# An antibody Fv against a Streptomyces N-acetyltransferase

The starting design is an antibody Fv modelled on an N-acetyltransferase from Streptomyces. Every structure and outcome here is a computed prediction, and none is measured.

Target: MTEIRDDRPHGRIEAYEDGRGVGHISYFVLDGDPSALVAVHTVVEPAHEGKGVASSLVREFYAMAVRDGLAVVPLCPYAAKWAERHPDEAPAAPPELVQAAKAQLASDPRTW

Starting design: VH: QITLKESGPTLVKPTQTLTLTCTVSGFSLTEYGVHWIRQPPGKALEWLGVILASGKKRYNAAFMSRLTITKDNSKNQVVLTMNNMDPVDTATYYCARADLVSKFFEYWGQGTLVTVSS VL: DIQMTQSPSSLSASVGDRVTITCKASQDVIVRLAWYQQKPGKAPKLLIYDAKNRDTGVPDRFSGSGYGTDFTFTISSLQPEDIATYFCQQIYSLPDTFGQGTKLEIK

The two are predicted to dock like this:
Amino acid sequence: MTEIRDDRPHGRIEAYEDGRGVGHISYFVLDGDPSALVAVHTVVEPAHEGKGVASSLVREFYAMAVRDGLAVVPLCPYAAKWAERHPDEAPAAPPELVQAAKAQLASDPRTW
Amino acid sequence: QITLKESGPTLVKPTQTLTLTCTVSGFSLTEYGVHWIRQPPGKALEWLGVILASGKKRYNAAFMSRLTITKDNSKNQVVLTMNNMDPVDTATYYCARADLVSKFFEYWGQGTLVTVSS
Amino acid sequence: DIQMTQSPSSLSASVGDRVTITCKASQDVIVRLAWYQQKPGKAPKLLIYDAKNRDTGVPDRFSGSGYGTDFTFTISSLQPEDIATYFCQQIYSLPDTFGQGTKLEIK
Repeated sequence: MTEIRDDRPHGRIEAYEDGRGVGHISYFVLDGDPSALVAVHTVVEPAHEGKGVASSLVREFYAMAVRDGLAVVPLCPYAAKWAERHPDEAPAAPPELVQAAKAQLASDPRTW
Repeated sequence: QITLKESGPTLVKPTQTLTLTCTVSGFSLTEYGVHWIRQPPGKALEWLGVILASGKKRYNAAFMSRLTITKDNSKNQVVLTMNNMDPVDTATYYCARADLVSKFFEYWGQGTLVTVSS
Repeated sequence: DIQMTQSPSSLSASVGDRVTITCKASQDVIVRLAWYQQKPGKAPKLLIYDAKNRDTGVPDRFSGSGYGTDFTFTISSLQPEDIATYFCQQIYSLPDTFGQGTKLEIK
């Protein structure tokens, strides 16, 4: 059973199994109207690949954003592909918010 | 279509200053940074530095005493200046832009060989 | 700086062979490693990013794996057009650093 915990100050939502971290999504907060969570990197430990950890992370990421009144911009490839497969759980972000997220990501060389 | 192209001298004498220009197309220097990387003949690539969209610069410590990267956003040009050239600085010099999300070098110039010799 | 140690330095194989190249980082880079192909006189071409993801348009015969410090690049069935030098790059910590390359030749 995968437990998922958000670490908003460090921009990471983490998956745990038996108290051990097995994967995460790195994200940043984009201030706006609405504000957004921007997913930039999805990582799963190789030993836990193929067990639905990445899918569970993205699903909870979207669910968390909905609860917090936030949009989601899924810039990392896995989250983008997941959103395409799950349109009922992954509302599209407004285009201007997507462009703002891309601009912010381009101004920062490496954070993850 | 995103392109980068290096231009400048192909022969430099020891102690002289090298100046190379990277001309970019298909993206704005106000939106993306540009990196400089070199490859000595038969050796590994060496990352030299980057000028970010903001104009901030990061240099490899091994070169930072003699390296300057500048840009002109309106001309789509990024300029590498390297002082006090030595024969060991003979290399092909590339400019490159990273992919927005992955941050790996998706876009490279064709490279320019700079030979440093008497 | 994080050193990238690549092996072997050169490799000769026949068309159809499985080719494996390894890269070892001196420090944990998690998955922040790429593999490039470079043909003589050309700029590097990105093949694999973040250890295992193929870049757009890269054939399925190219693959990568690894996590932490030990990474593997595989060509499942070598083709004549795959003659090149292959090298890894880490971007976990500046400066970016590159493996010295593996020169791949056809027997």

Binder residues carry H: (heavy chain) or L: (light chain), and target residues have no prefix. Numbering runs sequentially along each chain.

In CDR-H3, H:L100 lies against the target helix around L105, H:V101 reaches L75, and H:K103 follows the loop after that helix. The light chain covers H41, V43, E45, P46 and W112, and forms salt bridges with E49 and R110. Each step alters the template, meaning the best design so far.

## Step 1: L to V at position H:100

H:L100 rests against K102, L105 and A106. With valine here, the binder is predicted to grip the target worse. No reliable pose emerges, but valine may be too short to reach the helix. Leucine stays.

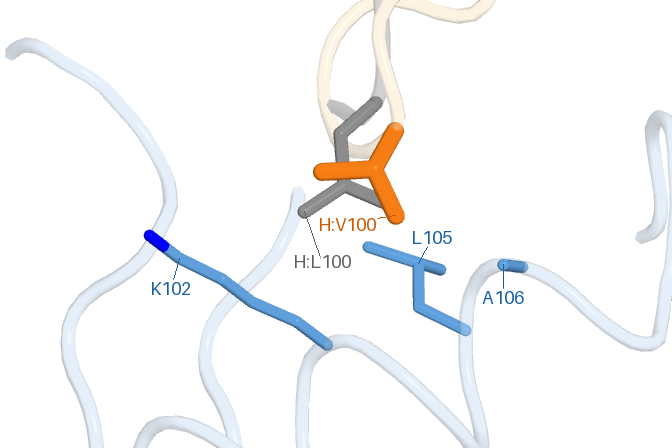
L to V at position H:100 beside K102, L105 and A106, with the old side chain gray, the new orange and target residues blue. Here and below, any dashes link polar atoms that lie close in one sampled model; a bond that most other predictions lack is treated as absent in the text.

## Step 2: K to F at position L:52

L:K52, in CDR-L2, forms the salt bridge with E49. For this swap, the direction of predicted binding is sharply downward. The variant's placement is uncertain; the likely cost is the charge pair, which phenylalanine cannot supply. Lysine stays.

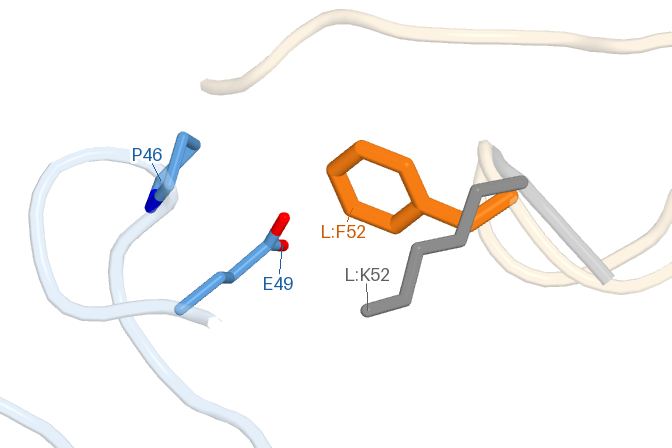
K to F at position L:52, overlaid on the earlier pose, near P46 and E49.

## Step 3: L to Y at position H:100 and D to Y at position L:96

H:L100 touches the helix, and L:D96 pairs with R110. What these swaps do to predicted binding is weaken it greatly. No dependable pose results. Crowding at the helix, the missing charge, or both could be responsible. Neither swap is kept.

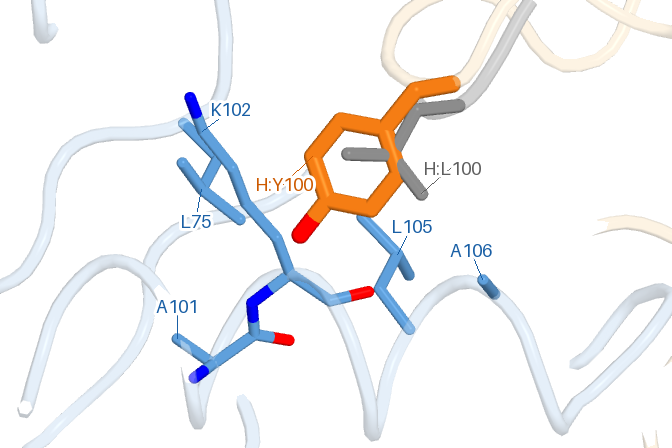
L to Y at position H:100, overlaid on the earlier pose, near K102, L105 and A106.

## Step 4: K to F at position H:103 and V to L at position L:31

H:K103 hydrogen-bonds to the backbone of L105 and D108, while L:V31 touches V43. Placed in the template, the pair shifts predicted binding very unfavorably and is dropped. The new contacts are uncertain. Phenylalanine cannot donate lysine's hydrogen bonds, though the larger leucine may also contribute.

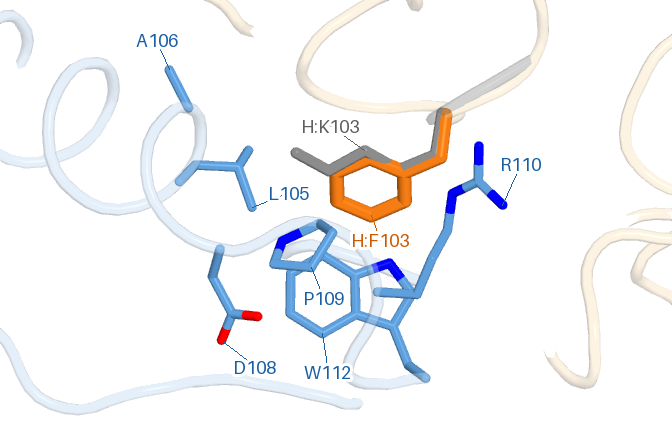
K to F at position H:103, overlaid on the earlier pose, near L105, D108 and P109.

## Step 5: I to E at position L:91

L:I91, in CDR-L3, leans on R110. With glutamate, the modelled grip is worse, so isoleucine stays. No trustworthy pose appears. An acid near arginine looks attractive, but partly burying a charge may cost more than pairing returns.

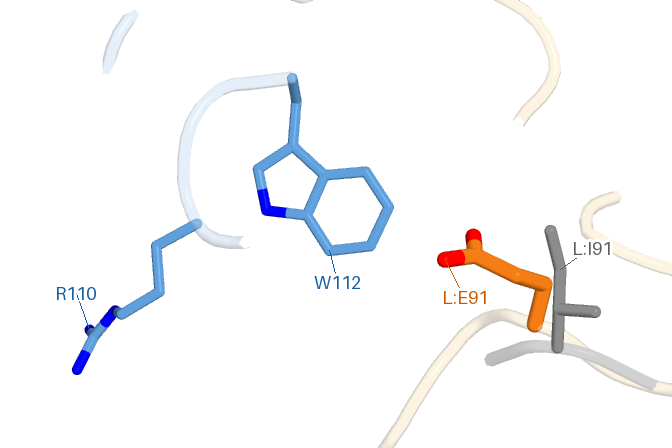
I to E at position L:91, with R110 and W112.

## Step 6: R to Y at position H:58

H:R58, in CDR-H2, has no consistent target contact. Predicted binding moves upward, and the swap enters the template. Tyrosine settles against P109, probably helping because proline's ring favors a nonpolar partner.

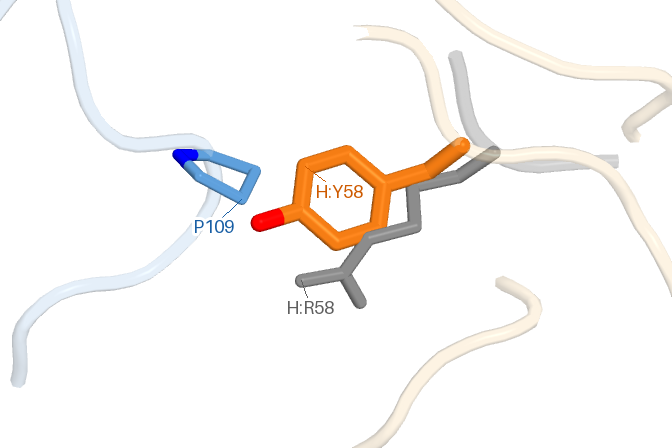
R to Y at position H:58, with P109.

## Step 7: G to I at position H:33

H:G33, in CDR-H1, makes no lasting contact. The swap's effect on predicted binding is to strengthen it, and it is kept.

Isoleucine meets A106, as does H:A53, which adds a backbone-to-backbone hydrogen bond. Filling this space apparently outweighs losing the L:D96 salt bridge and the packing of H:V101 and H:K103 against L105.

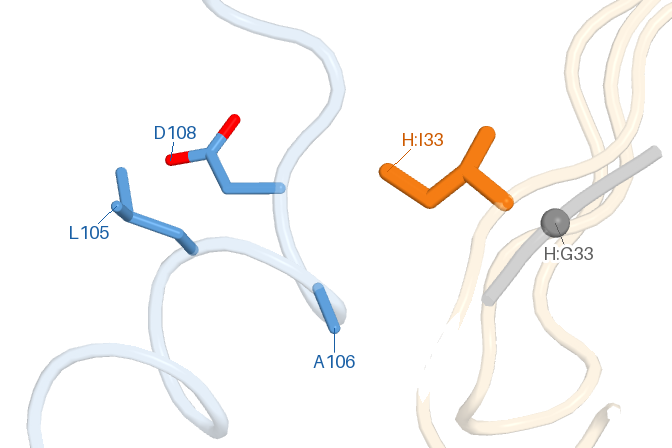
G to I at position H:33, with L105, A106 and D108.

## Step 8: R to N at position L:32

L:R32, in CDR-L1, now lies against H41 and hydrogen-bonds to T111. In the template, asparagine shifts predicted binding unfavorably, so arginine stays. Asparagine only grazes H41, probably for lack of reach. H:Y58 also leaves P109, and H:K103 loses its bond to L105.

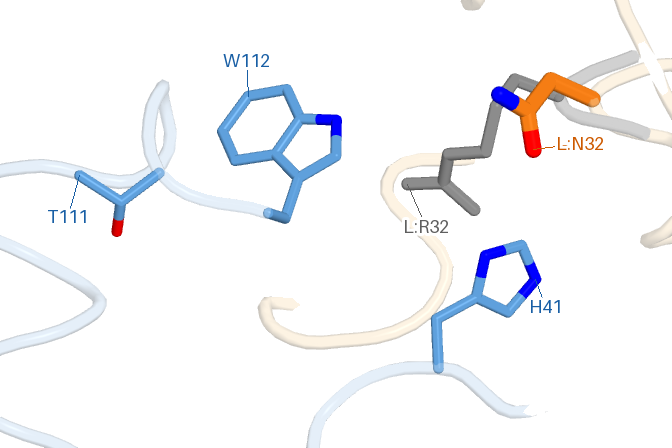
R to N at position L:32, with H41, T111 and W112.

## Step 9: L to A at position H:52 and Y to I at position H:58

Both CDR-H2 residues touch P109, and H:L52 also meets S107. With these swaps, the binder is expected to grip better, and both carry forward.

H:A52 spans S107 through P109, H:I58 and H:V50 contact P109, and H:K56 gains a salt bridge with D108. Smaller side chains may let the loop sit closer, but neither swap can be credited alone.

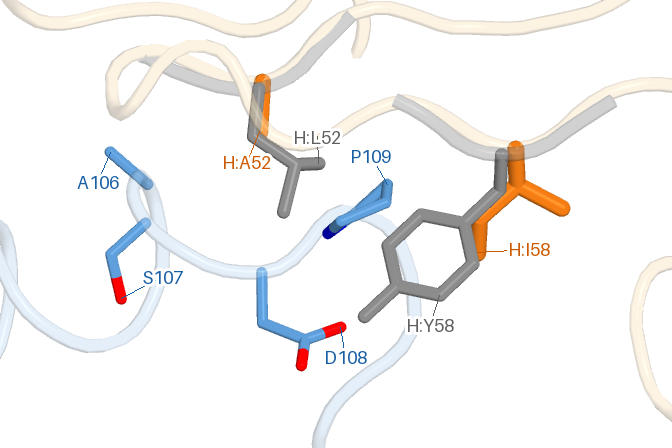
L to A at position H:52 and Y to I at position H:58, with S107, D108 and P109.

## Step 10: V to D at position H:101

H:V101 sits against L75. Computed binding heads steeply downward, and valine stays. The variant has no well-defined pose; a charge beside hydrophobic L75 is plausibly costly.

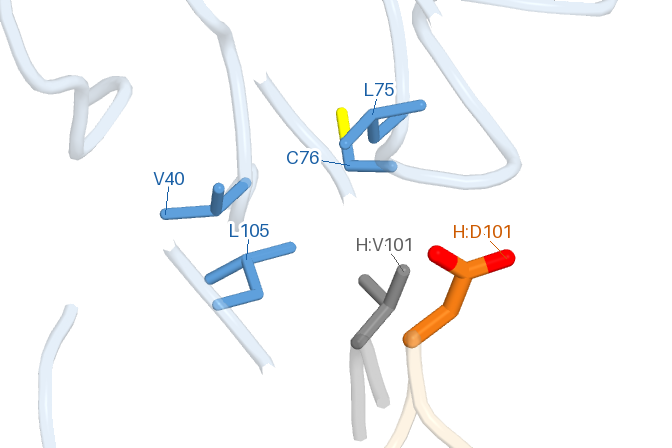
V to D at position H:101, overlaid on the earlier pose, near V40 and L75.

## Step 11: D to Q at position L:50

L:D50, in CDR-L2, hydrogen-bonds to H41. What glutamine does to predicted binding is leave it about as is. It merely brushes H41 and V43, and H:K103 loses its bond to D108, suggesting that neither hydrogen bond is decisive. The template is unchanged.

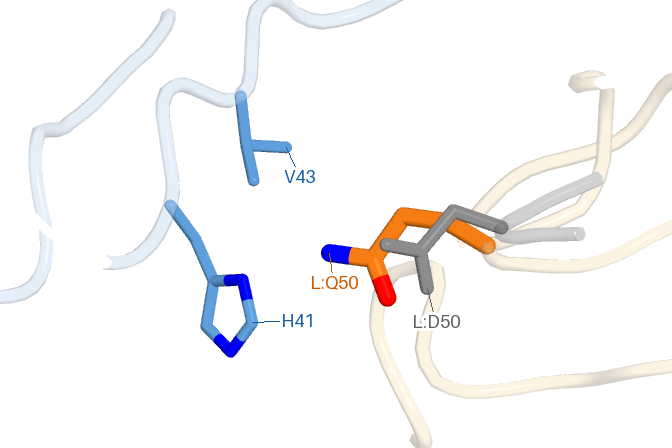
D to Q at position L:50, with H41 and V43.

## Step 12: V to W at position H:101

H:V101 contacts L75. Tryptophan, placed in the template, shifts modelled binding very unfavorably and is dropped. It touches V40, L75, C76 and P77 and hydrogen-bonds to the V40 backbone, while H:K103 loses its bond to D108. Despite the added contacts, the bulk may displace CDR-H3.

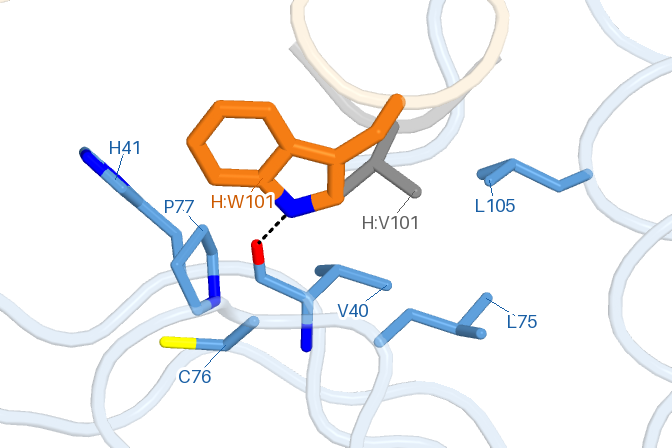
V to W at position H:101, with V40, L75, C76 and P77.

## Step 13: L to I at position H:100

H:L100 now rests on A106. With isoleucine, the predicted grip is about the same, and leucine stays. Isoleucine reaches K102, L105 and A106, so an aliphatic side chain of this size seems sufficient, whichever way it branches.

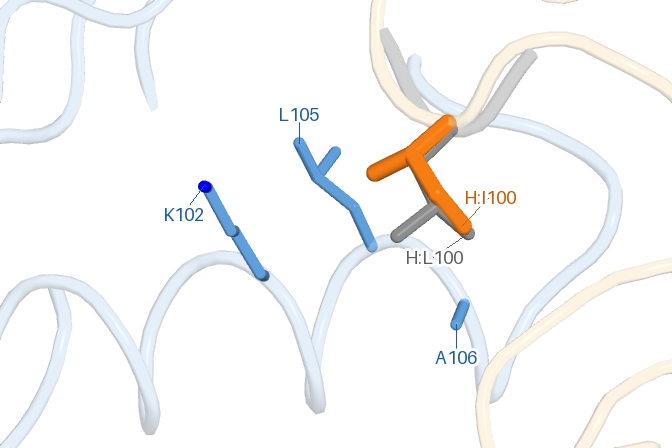
L to I at position H:100, with K102, L105 and A106.

## Step 14: D to Y at position L:50

L:D50 both touches and hydrogen-bonds to H41. Predicted binding moves in no clear direction, and aspartate stays. Tyrosine lies against H41 without the bond, and H:K103 again loses its bond to D108. The position appears tolerant.

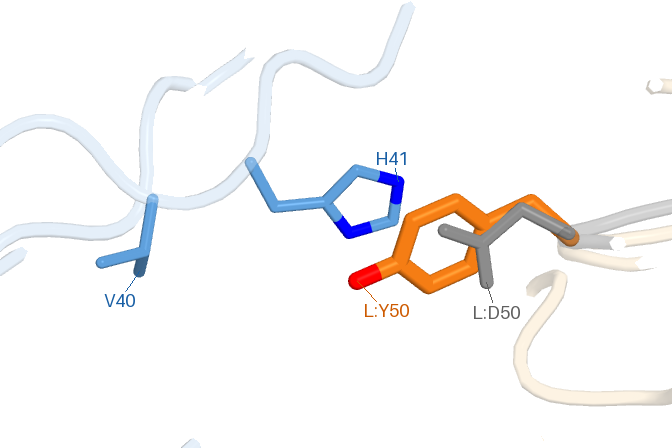
D to Y at position L:50, with V40 and H41.

## Step 15: I to V at position L:91

L:I91 by now only skims R110. What valine does to predicted binding is strengthen it, and it joins the template.

Valine itself makes no stable contact. However, H:I58 gains R110, H:L100 regains L105, and the H:V101 backbone bonds to W112, while H:V50 and H:A52 give up some packing around P109. The benefit is probably indirect, with a smaller nonpolar side chain letting the heavy chain resettle.

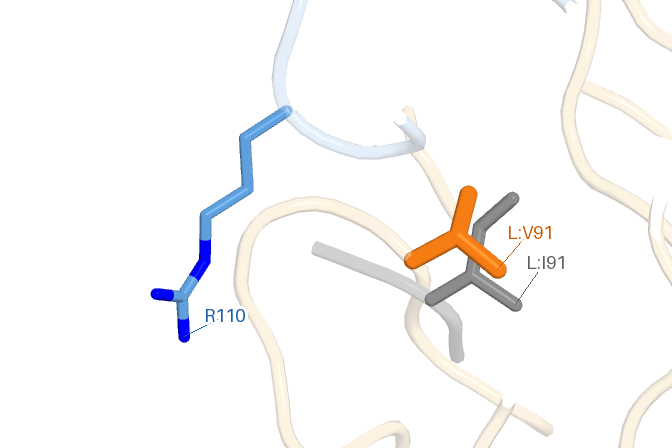
I to V at position L:91, with R110.

## Step 16: V to Y at position H:101

H:V101 now touches V40 and L75 and bonds to W112 through its backbone. In the template, tyrosine shifts predicted binding very unfavorably, so valine stays. The ring lies on L105 instead, and H:K103 loses a hydrogen bond to the W112 backbone. The site seems too small for aromatics.

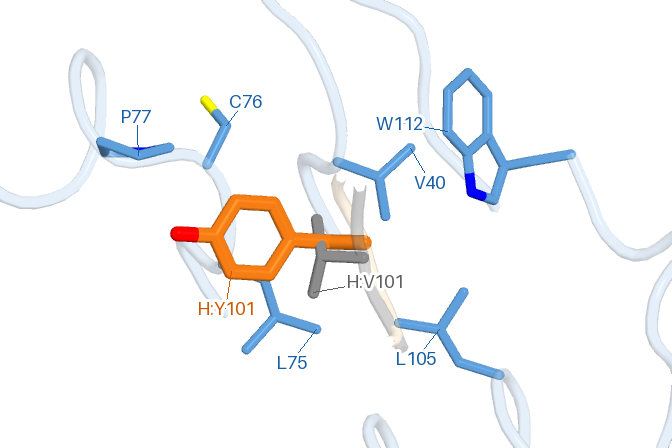
V to Y at position H:101, with V40, L75, L105 and W112.

## Step 17: L to V at position L:94

L:L94, in CDR-L3, has only glancing contact with R110. With valine, the binder is expected to grip worse, and leucine stays. Valine makes no regular contact, and H:K103 loses its bond to W112, although H:V50 and H:A52 regain P109. These mixed changes do not clearly explain the result.

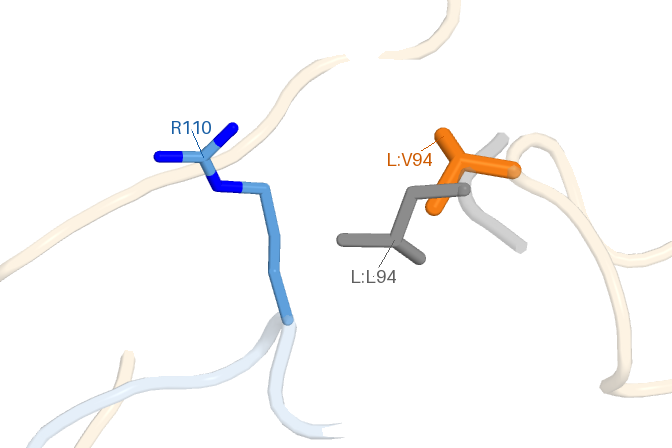
L to V at position L:94, with R110.

## Step 18: I to W at position H:58

H:I58 lies across P109 and R110. The direction of predicted binding is downward, and isoleucine stays. Tryptophan keeps both contacts and adds D108, but the H:K56 salt bridge and the H:V101 bond to W112 disappear. The large ring may push H:K56 aside.

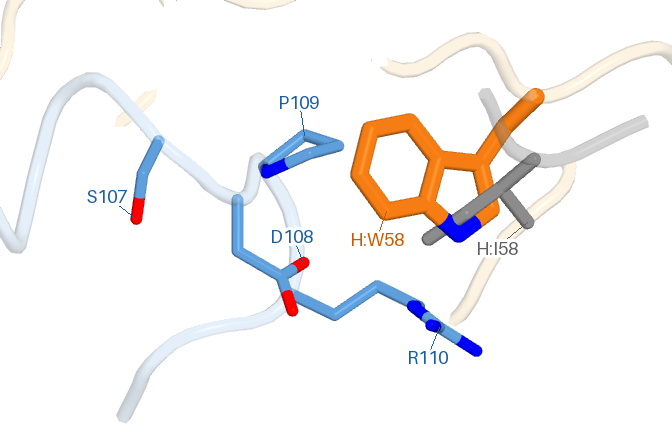
I to W at position H:58, with D108, P109 and R110.

## The final design and what the target wants

The best design comes from step 15. It carries H:I33, H:A52, H:I58 and L:V91, has a confidently modelled interface, and is predicted to bind far better than the start.

Final design: VH: QITLKESGPTLVKPTQTLTLTCTVSGFSLTEYIVHWIRQPPGKALEWLGVIAASGKKIYNAAFMSRLTITKDNSKNQVVLTMNNMDPVDTATYYCARADLVSKFFEYWGQGTLVTVSS VL: DIQMTQSPSSLSASVGDRVTITCKASQDVIVRLAWYQQKPGKAPKLLIYDAKNRDTGVPDRFSGSGYGTDFTFTISSLQPEDIATYFCQQVYSLPDTFGQGTKLEIK

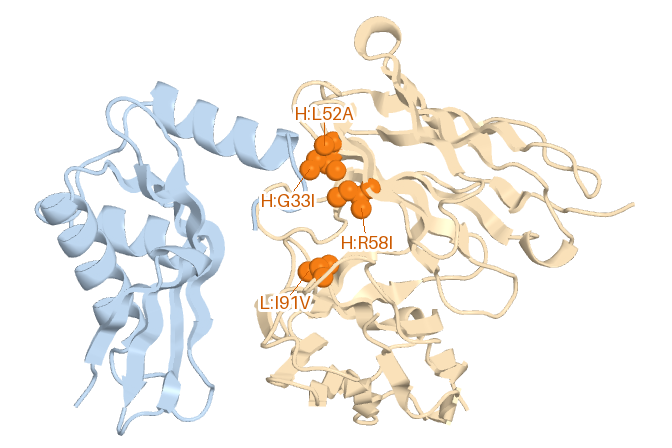
The final complex, with the target pale blue, the binder pale orange and side chains that differ from the start as orange spheres.

Along the target from L105 to R110, the predictions favor aliphatic side chains: isoleucine at H:33, leucine or isoleucine at H:100, and alanine at H:52 together with isoleucine at H:58. Polar contacts surround them, with H:A53 and H:S54 bonding to the target backbone and H:K56 pairing with D108.

Beside V40 and L75, they strongly favor compact, nonpolar valine at H:101. They also favor lysine at L:52 for E49, arginine at L:32, valine at L:91 and leucine at L:94. Lysine at H:103 appears worth keeping, though it is changed only in a pair. L:50 is more permissive.

The predictions argue against acids at H:101 or L:91, aromatics at H:101 or L:52, tryptophan at H:58, and shorter side chains at H:100, L:32 or L:94. On this surface, they reward a side chain that fits over one that simply touches more.